A binder for this site on an SMI1/KNR4 family protein from Archangium had to cover a chemically mixed surface, where acidic side chains and an exposed tryptophan lay near basic and small hydrophobic residues. Burying nonpolar surface generally helps binding, but burying a charge without a partner is costly. All structures and binding outcomes here were computed, and none was measured.

Target sequence: MATPMSLLLEEVSRDHSPLPPATPEELDAFEQWMGWKLDPDLRAFYLHCNGAKLFKTSTDCPYSIRPLSRIVRARVAIFGKRSDDDAHGPASMYALCDLQGGNYVLVDVARQENGSYPLIVGDPKAWPASAASAQIASSFSDFLERALRSKGRHDWLKGVA

Starting binder, an 86-residue miniprotein: MRWRIEMRAKYGGKVTRAVHEVDSLEEIAERIRRFLESLPGEEVFEIQFQASVFWFRGIRKLERGERARLEVREGRYEFVAEVERR

Predicted starting complex, target first:
Amino acid sequence: MATPMSLLLEEVSRDHSPLPPATPEELDAFEQWMGWKLDPDLRAFYLHCNGAKLFKTSTDCPYSIRPLSRIVRARVAIFGKRSDDDAHGPASMYALCDLQGGNYVLVDVARQENGSYPLIVGDPKAWPASAASAQIASSFSDFLERALRSKGRHDWLKGVA
Amino acid sequence: MRWRIEMRAKYGGKVTRAVHEVDSLEEIAERIRRFLESLPGEEVFEIQFQASVFWFRGIRKLERGERARLEVREGRYEFVAEVERR
Repeated sequence: MATPMSLLLEEVSRDHSPLPPATPEELDAFEQWMGWKLDPDLRAFYLHCNGAKLFKTSTDCPYSIRPLSRIVRARVAIFGKRSDDDAHGPASMYALCDLQGGNYVLVDVARQENGSYPLIVGDPKAWPASAASAQIASSFSDFLERALRSKGRHDWLKGVA
Repeated sequence: MRWRIEMRAKYGGKVTRAVHEVDSLEEIAERIRRFLESLPGEEVFEIQFQASVFWFRGIRKLERGERARLEVREGRYEFVAEVERR
């Protein structure tokens, strides 16, 4: 039984480090500028908080979910602004969350199944070849629930194999 | 119809400037994007986000022939964009 997004967002606010919410205008501007729409889970998340750090301590931060301003193509996040071309990976994959250890959680906006973008792990050491990796979550809410239930210790690369 | 866009970015004492005359509002967005992509530093991502909101808000004013101005101070950057109809 999937946990409702509203309960997951309450937990983020109660137990973790959310940033202030984005406004509806900021979401609309983001969508128009980027050329793709936030799916319903992502839209609900960013209206609740414009990014969040989960399980943050003085020495660790297992999950850093990016604010809208830092959602960039995976190839840009990995190789820099001057590498935003198809030789450095697909244009459809965007960095959504930074994992402790240097990997990324990516959203693939070219694929939309049941109204949700799937998520994959981006290993920068293997990019762009790792763009072909299996999805790790069917939706952002699936990812968020599993991240929150992991108590900061989930091995997302194990699920990719 | 023509618009003129002038952009300036100051970063650590260095000033980068570009001026373009364009025939469409979509070209304004593209010129801002290209200008910002040429600049160093992670502050640029926040400036790009604010530029997206600026363009989103300003498109109707620009269609009416009004000018639009964005000014951002972010980290080490001072960024200005001005758009006016020619």

The binder met the target through two helices and the loop between them. Each trial mutated the best design so far and was compared with it.

## Trial 1: R33F/L36S

The R33F/L36S variant was predicted to bind far worse than the starting design. In the binder's first helix, R33 had rested against target W33 and hydrogen-bonded to its backbone, while the L36 backbone had bonded to target K81. The variant could not be placed reliably on the target, leaving the cause unclear. It was dropped.

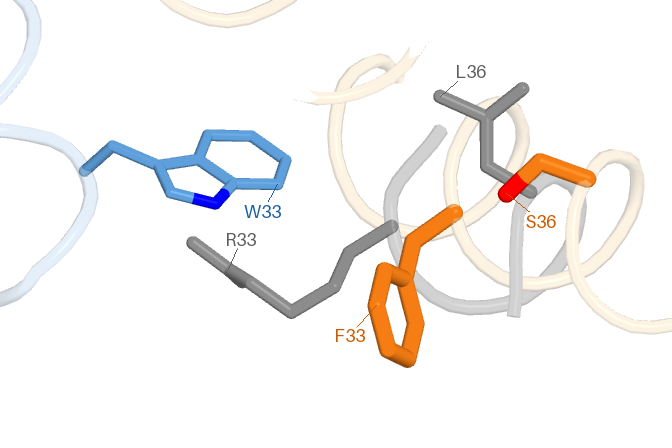
R33F/L36S near target W33, with old side chains in gray, new ones in orange and target residues in blue. In every panel, a dashed line is a polar contact in that particular model; only those that persist from model to model count as bonds in the text.

## Trial 2: I32V/R57N

The computed effect of I32V/R57N on binding was unfavorable. In the first helix, the shorter valine only grazed target W33, which isoleucine had leaned on. In the second, asparagine hardly reached target E25 and lacked the charge for arginine's salt bridge. Binder R33 also lost its hydrogen bond to the target backbone. Either shortening could have mattered, and neither was kept.

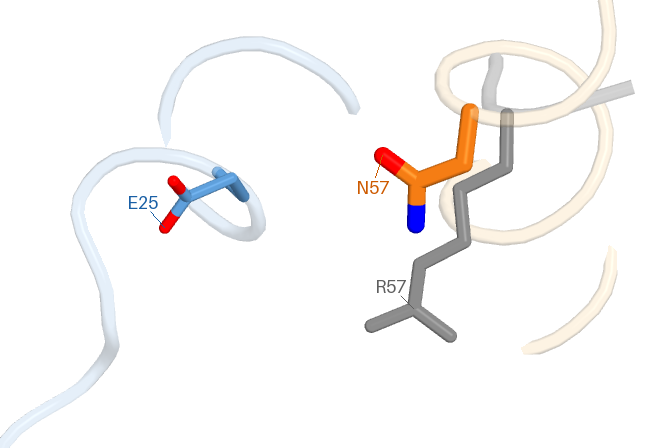
R57N beside target E25.

## Trial 3: R33Y/F45M

With R33Y/F45M, predicted binding was severely impaired. Binder R33 had engaged target W33, and F45 in the second helix had lain across target R70, V72, V76 and K81. No trustworthy pose emerged to show what the replacements did, and both were discarded.

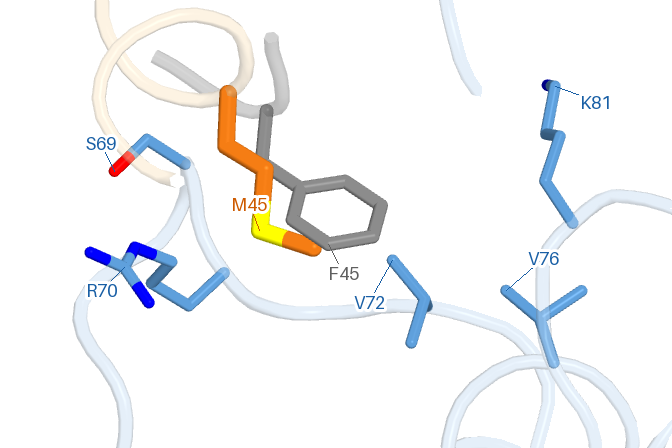
F45M among target S69, R70, V72, V76 and K81.

## Trial 4: S52A/F56Y

S52A/F56Y improved predicted binding and was carried forward. Both positions lay in the binder's second helix and kept their partners: A52 sat against target W33, and Y56 covered target E25, D28, A29 and Q32. Alanine plausibly suited the tryptophan ring better than a polar serine, while tyrosine offered a hydroxyl to polar surroundings. Binder E37 also no longer lay near the like-charged target D84. The gain could not be assigned to either mutation alone.

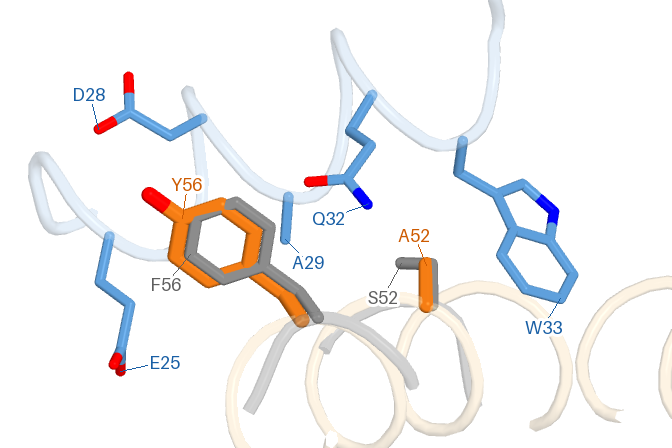
S52A/F56Y with target E25, D28, A29, Q32 and W33.

## Trial 5: I32M/R33K

Modelled with the target, I32M/R33K seemed to bind about as well as the best design so far. Binder M32 made only marginal contact with target W33. K33 lay against that residue and added a hydrogen bond to its backbone, which R33 lacked in the current model, and binder A51 came into contact with it too. Gains and losses may have cancelled, and the pair was not adopted.

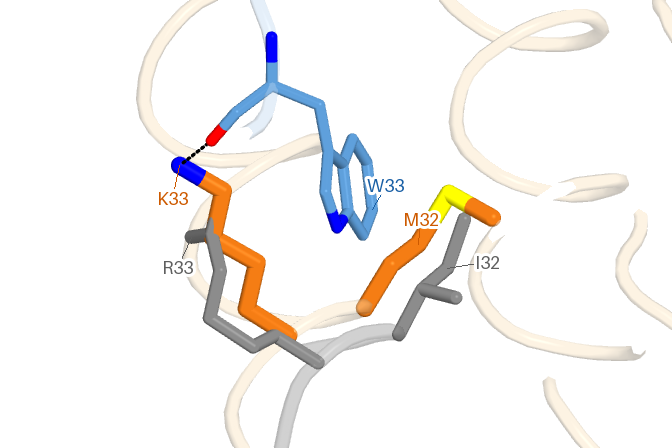
I32M/R33K around target W33.

## Trial 6: R33I/Y56N

For predicted binding, R33I/Y56N was highly detrimental. Binder I33 still touched target W33. N56 kept target A29 and hydrogen-bonded to Q32 but gave up E25 and D28. Nearby, binder W55 lost contact with target W33, and binder R57 stopped lying along target E25. A hydrogen bond may have been a poor exchange for a broad ring, although I33 could also have contributed. The variant was rejected.

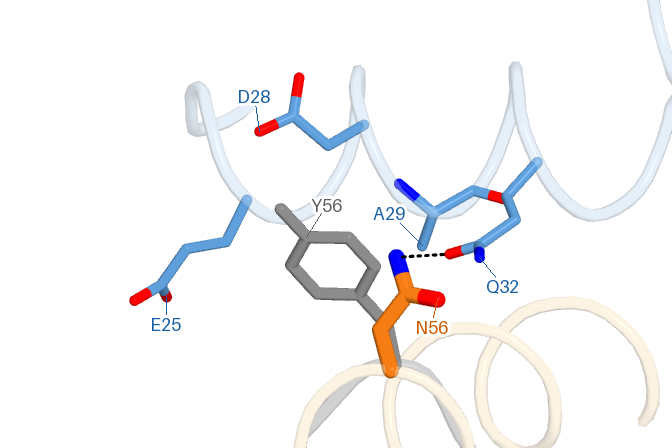
Y56N facing target E25, D28, A29 and Q32.

## Trial 7: R33K/F54W

R33K/F54W was judged a better binder in the prediction and became the best design so far. Binder K33 again lay against target W33 and bonded to its backbone, and binder A29 gained contact with the same tryptophan. However, binder E37 lost its backbone bond to target K81 and returned to the vicinity of target D84. Position 54, in the second helix, had no persistent target contact with either ring. Since R33K had also appeared in the neutral trial 5, the contacts did not fully explain the gain.

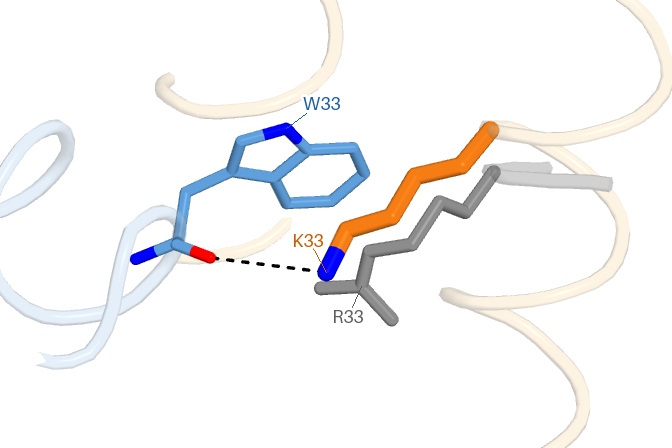
R33K next to target W33.

## Trial 8: E42W/F45D/A52L/Y56M

The predicted effect of E42W/F45D/A52L/Y56M was strongly unfavorable, and it was not retained. In the binder's second helix, W42 forfeited the salt bridge to target R70, and D45 merely brushed target K81, without the ring's contacts to R70 and V72. The binder shifted, with L52 meeting target W33 and S69, and M56 moving onto target E26, A29, F30 and L68. Binder E46 traded its hydrogen bond to target S69 for a salt bridge to R70, which apparently did not compensate.

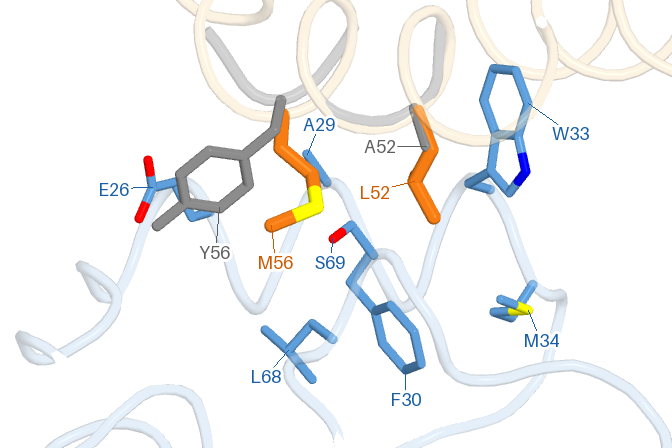
A52L/Y56M, with the old binder laid onto the new pose, near target E26, A29, F30, W33, L68 and S69.

## Trial 9: V44W/A52V

Introducing V44W/A52V brought a large drop in predicted binding. Early in the second helix, binder V44 had touched target K81, whereas W44 found no lasting partner. V52 reached target A29 as well as W33, but binder K33 lost its hydrogen bond and binder F45 came away from target K81. The extra bulk may have disturbed a close fit, and neither mutation was kept.

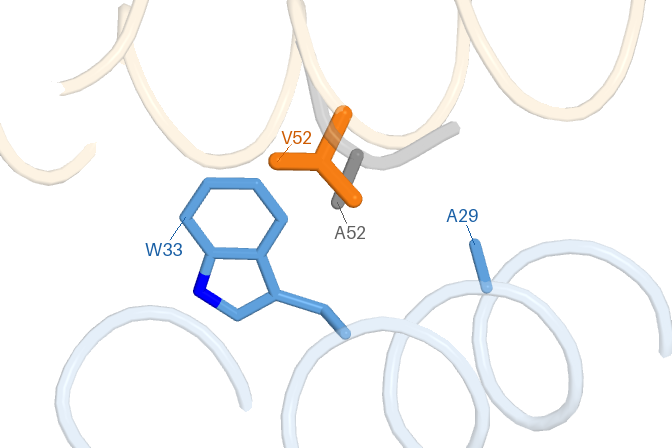
A52V beside target A29 and W33.

## Trial 10: F45D/E46Q/A52S/Y56K

F45D/E46Q/A52S/Y56K greatly weakened predicted binding and was discarded. It replaced both the binder ring over target R70, V72 and K81 and the one over target E25, D28, A29 and Q32 with charges. It also altered the residues meeting target S69 and W33. The new charges looked complementary on paper, but no dependable pose was found to show any pairing.

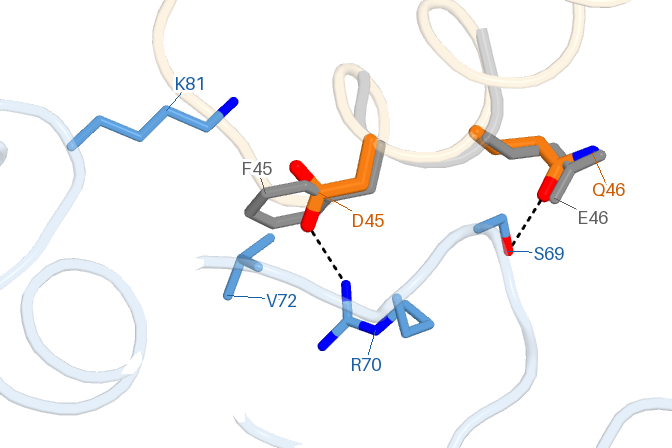
F45D/E46Q near target S69, R70, V72 and K81.

## Trial 11: K33F/F45R

The modelled K33F/F45R variant appeared to be a weaker binder and was set aside. Binder F33 touched target W33 but had no side-chain donor for its backbone. R45 kept target V72, reached W33 and hydrogen-bonded to the backbone of target S69 and I71, while losing the ring's contacts with R70 and K81. Binder A29 and I32 also left target W33. The new hydrogen bonds seemingly did not offset these losses.

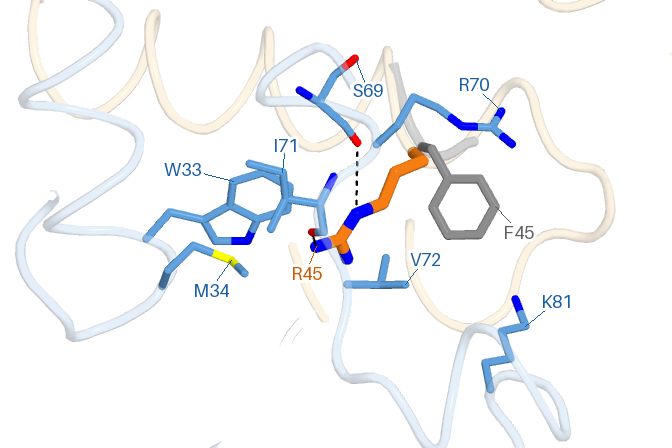
F45R with target W33, S69, R70, I71, V72 and K81.

## Trial 12: K33R/A52L

K33R/A52L was very detrimental to computed binding and was dropped. Both new residues touched target W33, but R33 lacked lysine's hydrogen bond. Binder A29 and I32 lost the tryptophan, and binder V53 lost target A29. Arginine had already been present at position 33 in the design from trial 4, which made leucine the likelier cause, perhaps by holding the helices away from the target.

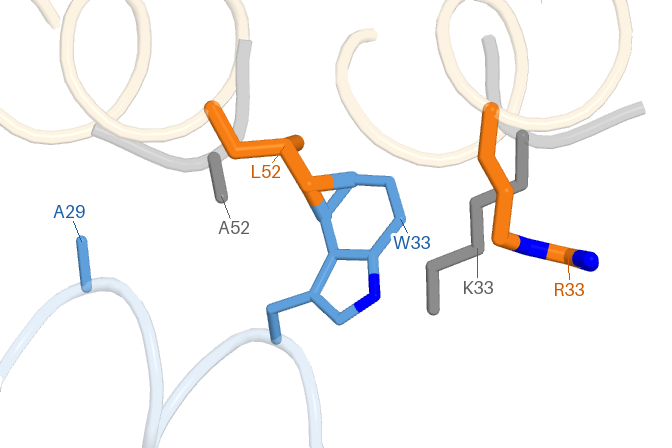
K33R/A52L near target A29 and W33.

## Trial 13: L39T/R57M

L39T/R57M was predicted to bind much worse than the best design so far and was not kept. In the binder's loop, T39 preserved the backbone hydrogen bond to target K81. M57 still lay along target E25 but could not form a salt bridge. Binder Y56 gained a hydrogen bond to target D28, while binder A29 and Q48 lost target W33. As in trial 2, the missing positive charge was a plausible cause.

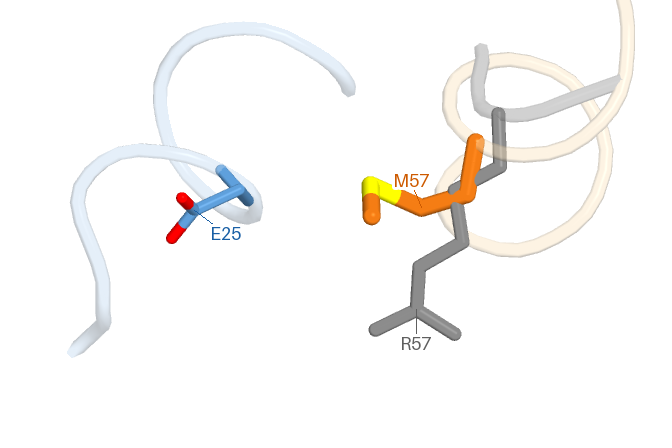
R57M alongside target E25.

## Trial 14: A29M/I32M/V44I/W55F

The computed effect of A29M/I32M/V44I/W55F was favorable, and all four mutations were carried forward. In the binder's first helix, M29 extended to target Q32 as well as W33, and M32 maintained contact with W33. In the second, I44 stayed against target K81, and F55 moved from target W33 to Q32. Binder Y56 bonded to target D28, the E37 backbone regained target K81, and binder A51 met target W33 as Q48 left it. Flexible methionines may have fitted well around the tryptophan, but no mutation's share was isolated.

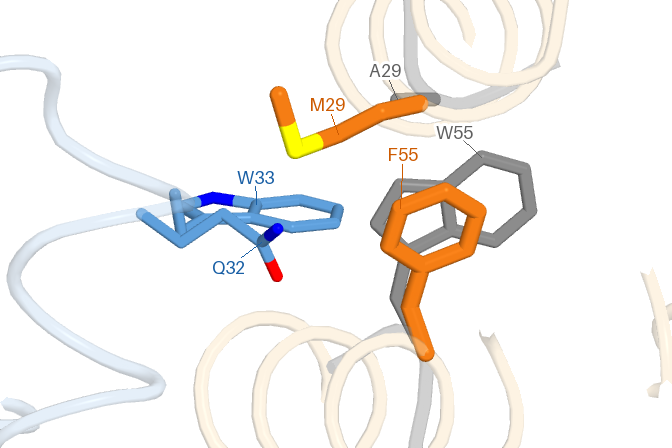
A29M/W55F with target Q32 and W33.

## Trial 15: P40Q/E42K/E46Q/R57A

With P40Q/E42K/E46Q/R57A, the prediction was a major impairment of binding. Binder Q40, in the loop, reached target R82 where proline had only skimmed K81, and Q46 preserved the hydrogen bond to target S69. K42 and A57 had no stable contacts, so the salt bridges to target R70 and E25 disappeared, probably a large part of the cost. Binder M29 and F55 also lost target Q32. The variant was rejected.

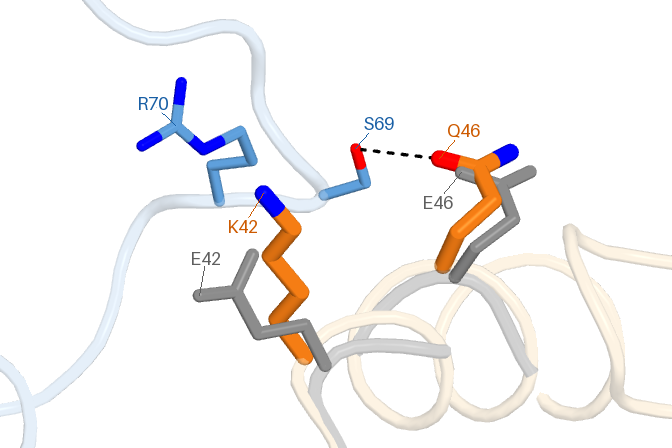
E42K/E46Q near target S69 and R70.

## Trial 16: L36D/R57Y

L36D/R57Y sharply weakened predicted binding and was discarded. Binder L36 had rested on target W33 in the best design so far, but aspartate made no consistent contact. Y57 touched target E25 and D28 and hydrogen-bonded to D28, at the expense of the salt bridge. Binder M29 and F55 again lost target Q32. Both the lost hydrophobic contact and the lost charge could have contributed.

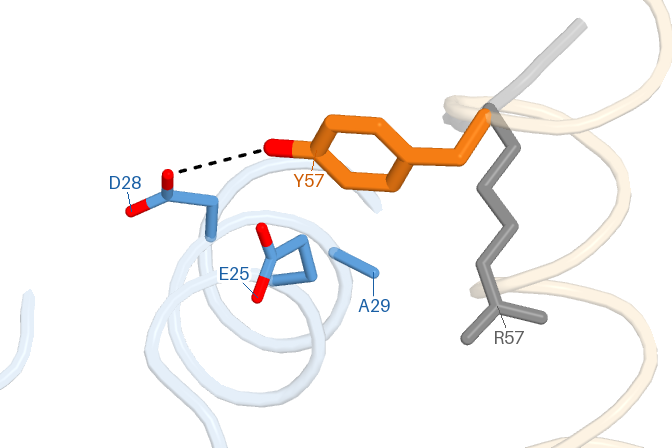
R57Y facing target E25, D28 and A29.

## Trial 17: L25E/M29L/F45D/A52S

The modelled L25E/M29L/F45D/A52S variant seemed to bind more weakly and was not adopted. Binder position 25, in the first helix, stayed clear of the target. L29 kept target W33 but lost Q32, and S52 still touched W33. D45 remained against target R70 and V72 and formed salt bridges to R70 and R82, but gave up V76 and K81. The backbones of binder E37 and L39 lost target K81, while G41 bonded to target R82. Charge pairing apparently did not make up for the combined losses.

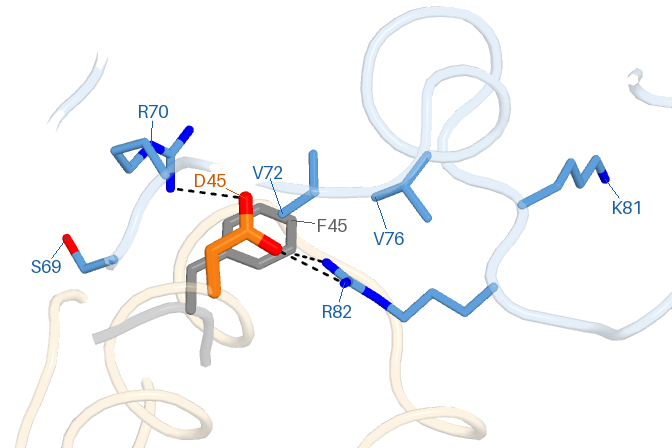
F45D among target R70, V72, V76, K81 and R82.

## The final design

The best design overall came from trial 14 and carried A29M/I32M/R33K/V44I/S52A/F54W/W55F/F56Y. It was predicted to bind far better than the starting design, with a confidently modelled interface.

Final sequence: MRWRIEMRAKYGGKVTRAVHEVDSLEEIMERMKRFLESLPGEEIFEIQFQAAVWFYRGIRKLERGERARLEVREGRYEFVAEVERR

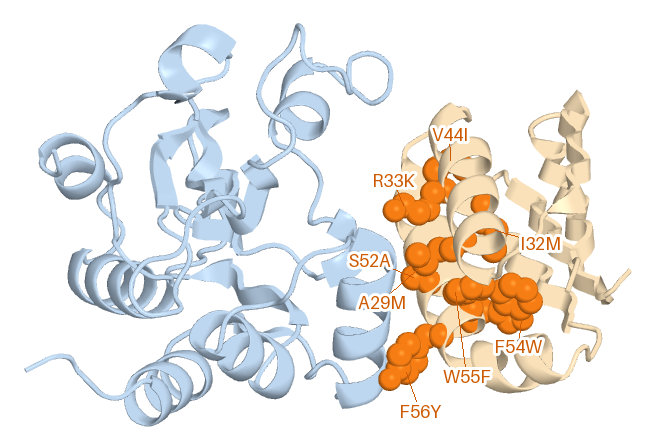
The final complex, with the target in pale blue, the binder in pale orange and side chains that differ from the start as orange spheres.

## What the predictions favored

The predictions favored surrounding target W33 with nonpolar side chains, namely binder M29, M32, L36, A51 and A52, together with K33, which could also hydrogen-bond to its backbone. Position 52 appeared to need a small residue, since every variant with valine or leucine there fared far worse.

Binder F45 covered target R70, V72, V76 and K81, and Y56 covered target E25, D28, A29 and Q32. Every variant lacking an aromatic ring at either position had weaker predicted binding. Binder F49, never mutated, lay against target E26, L68 and S69. Polar contacts completed the interface: binder R57 with target E25, binder E42 with target R70, binder E46 with target S69, and the backbones of binder E37 and L39 with target K81.

Because mutations always came in groups, these preferences remained inferences. Taken together, the predictions argued against removing the charges at 42 and 57, adding bulk at 52, placing a polar residue at 36, an aromatic or isoleucine at 33 or a tryptophan at 44, and exchanging the rings at 45 and 56 for nonaromatic side chains.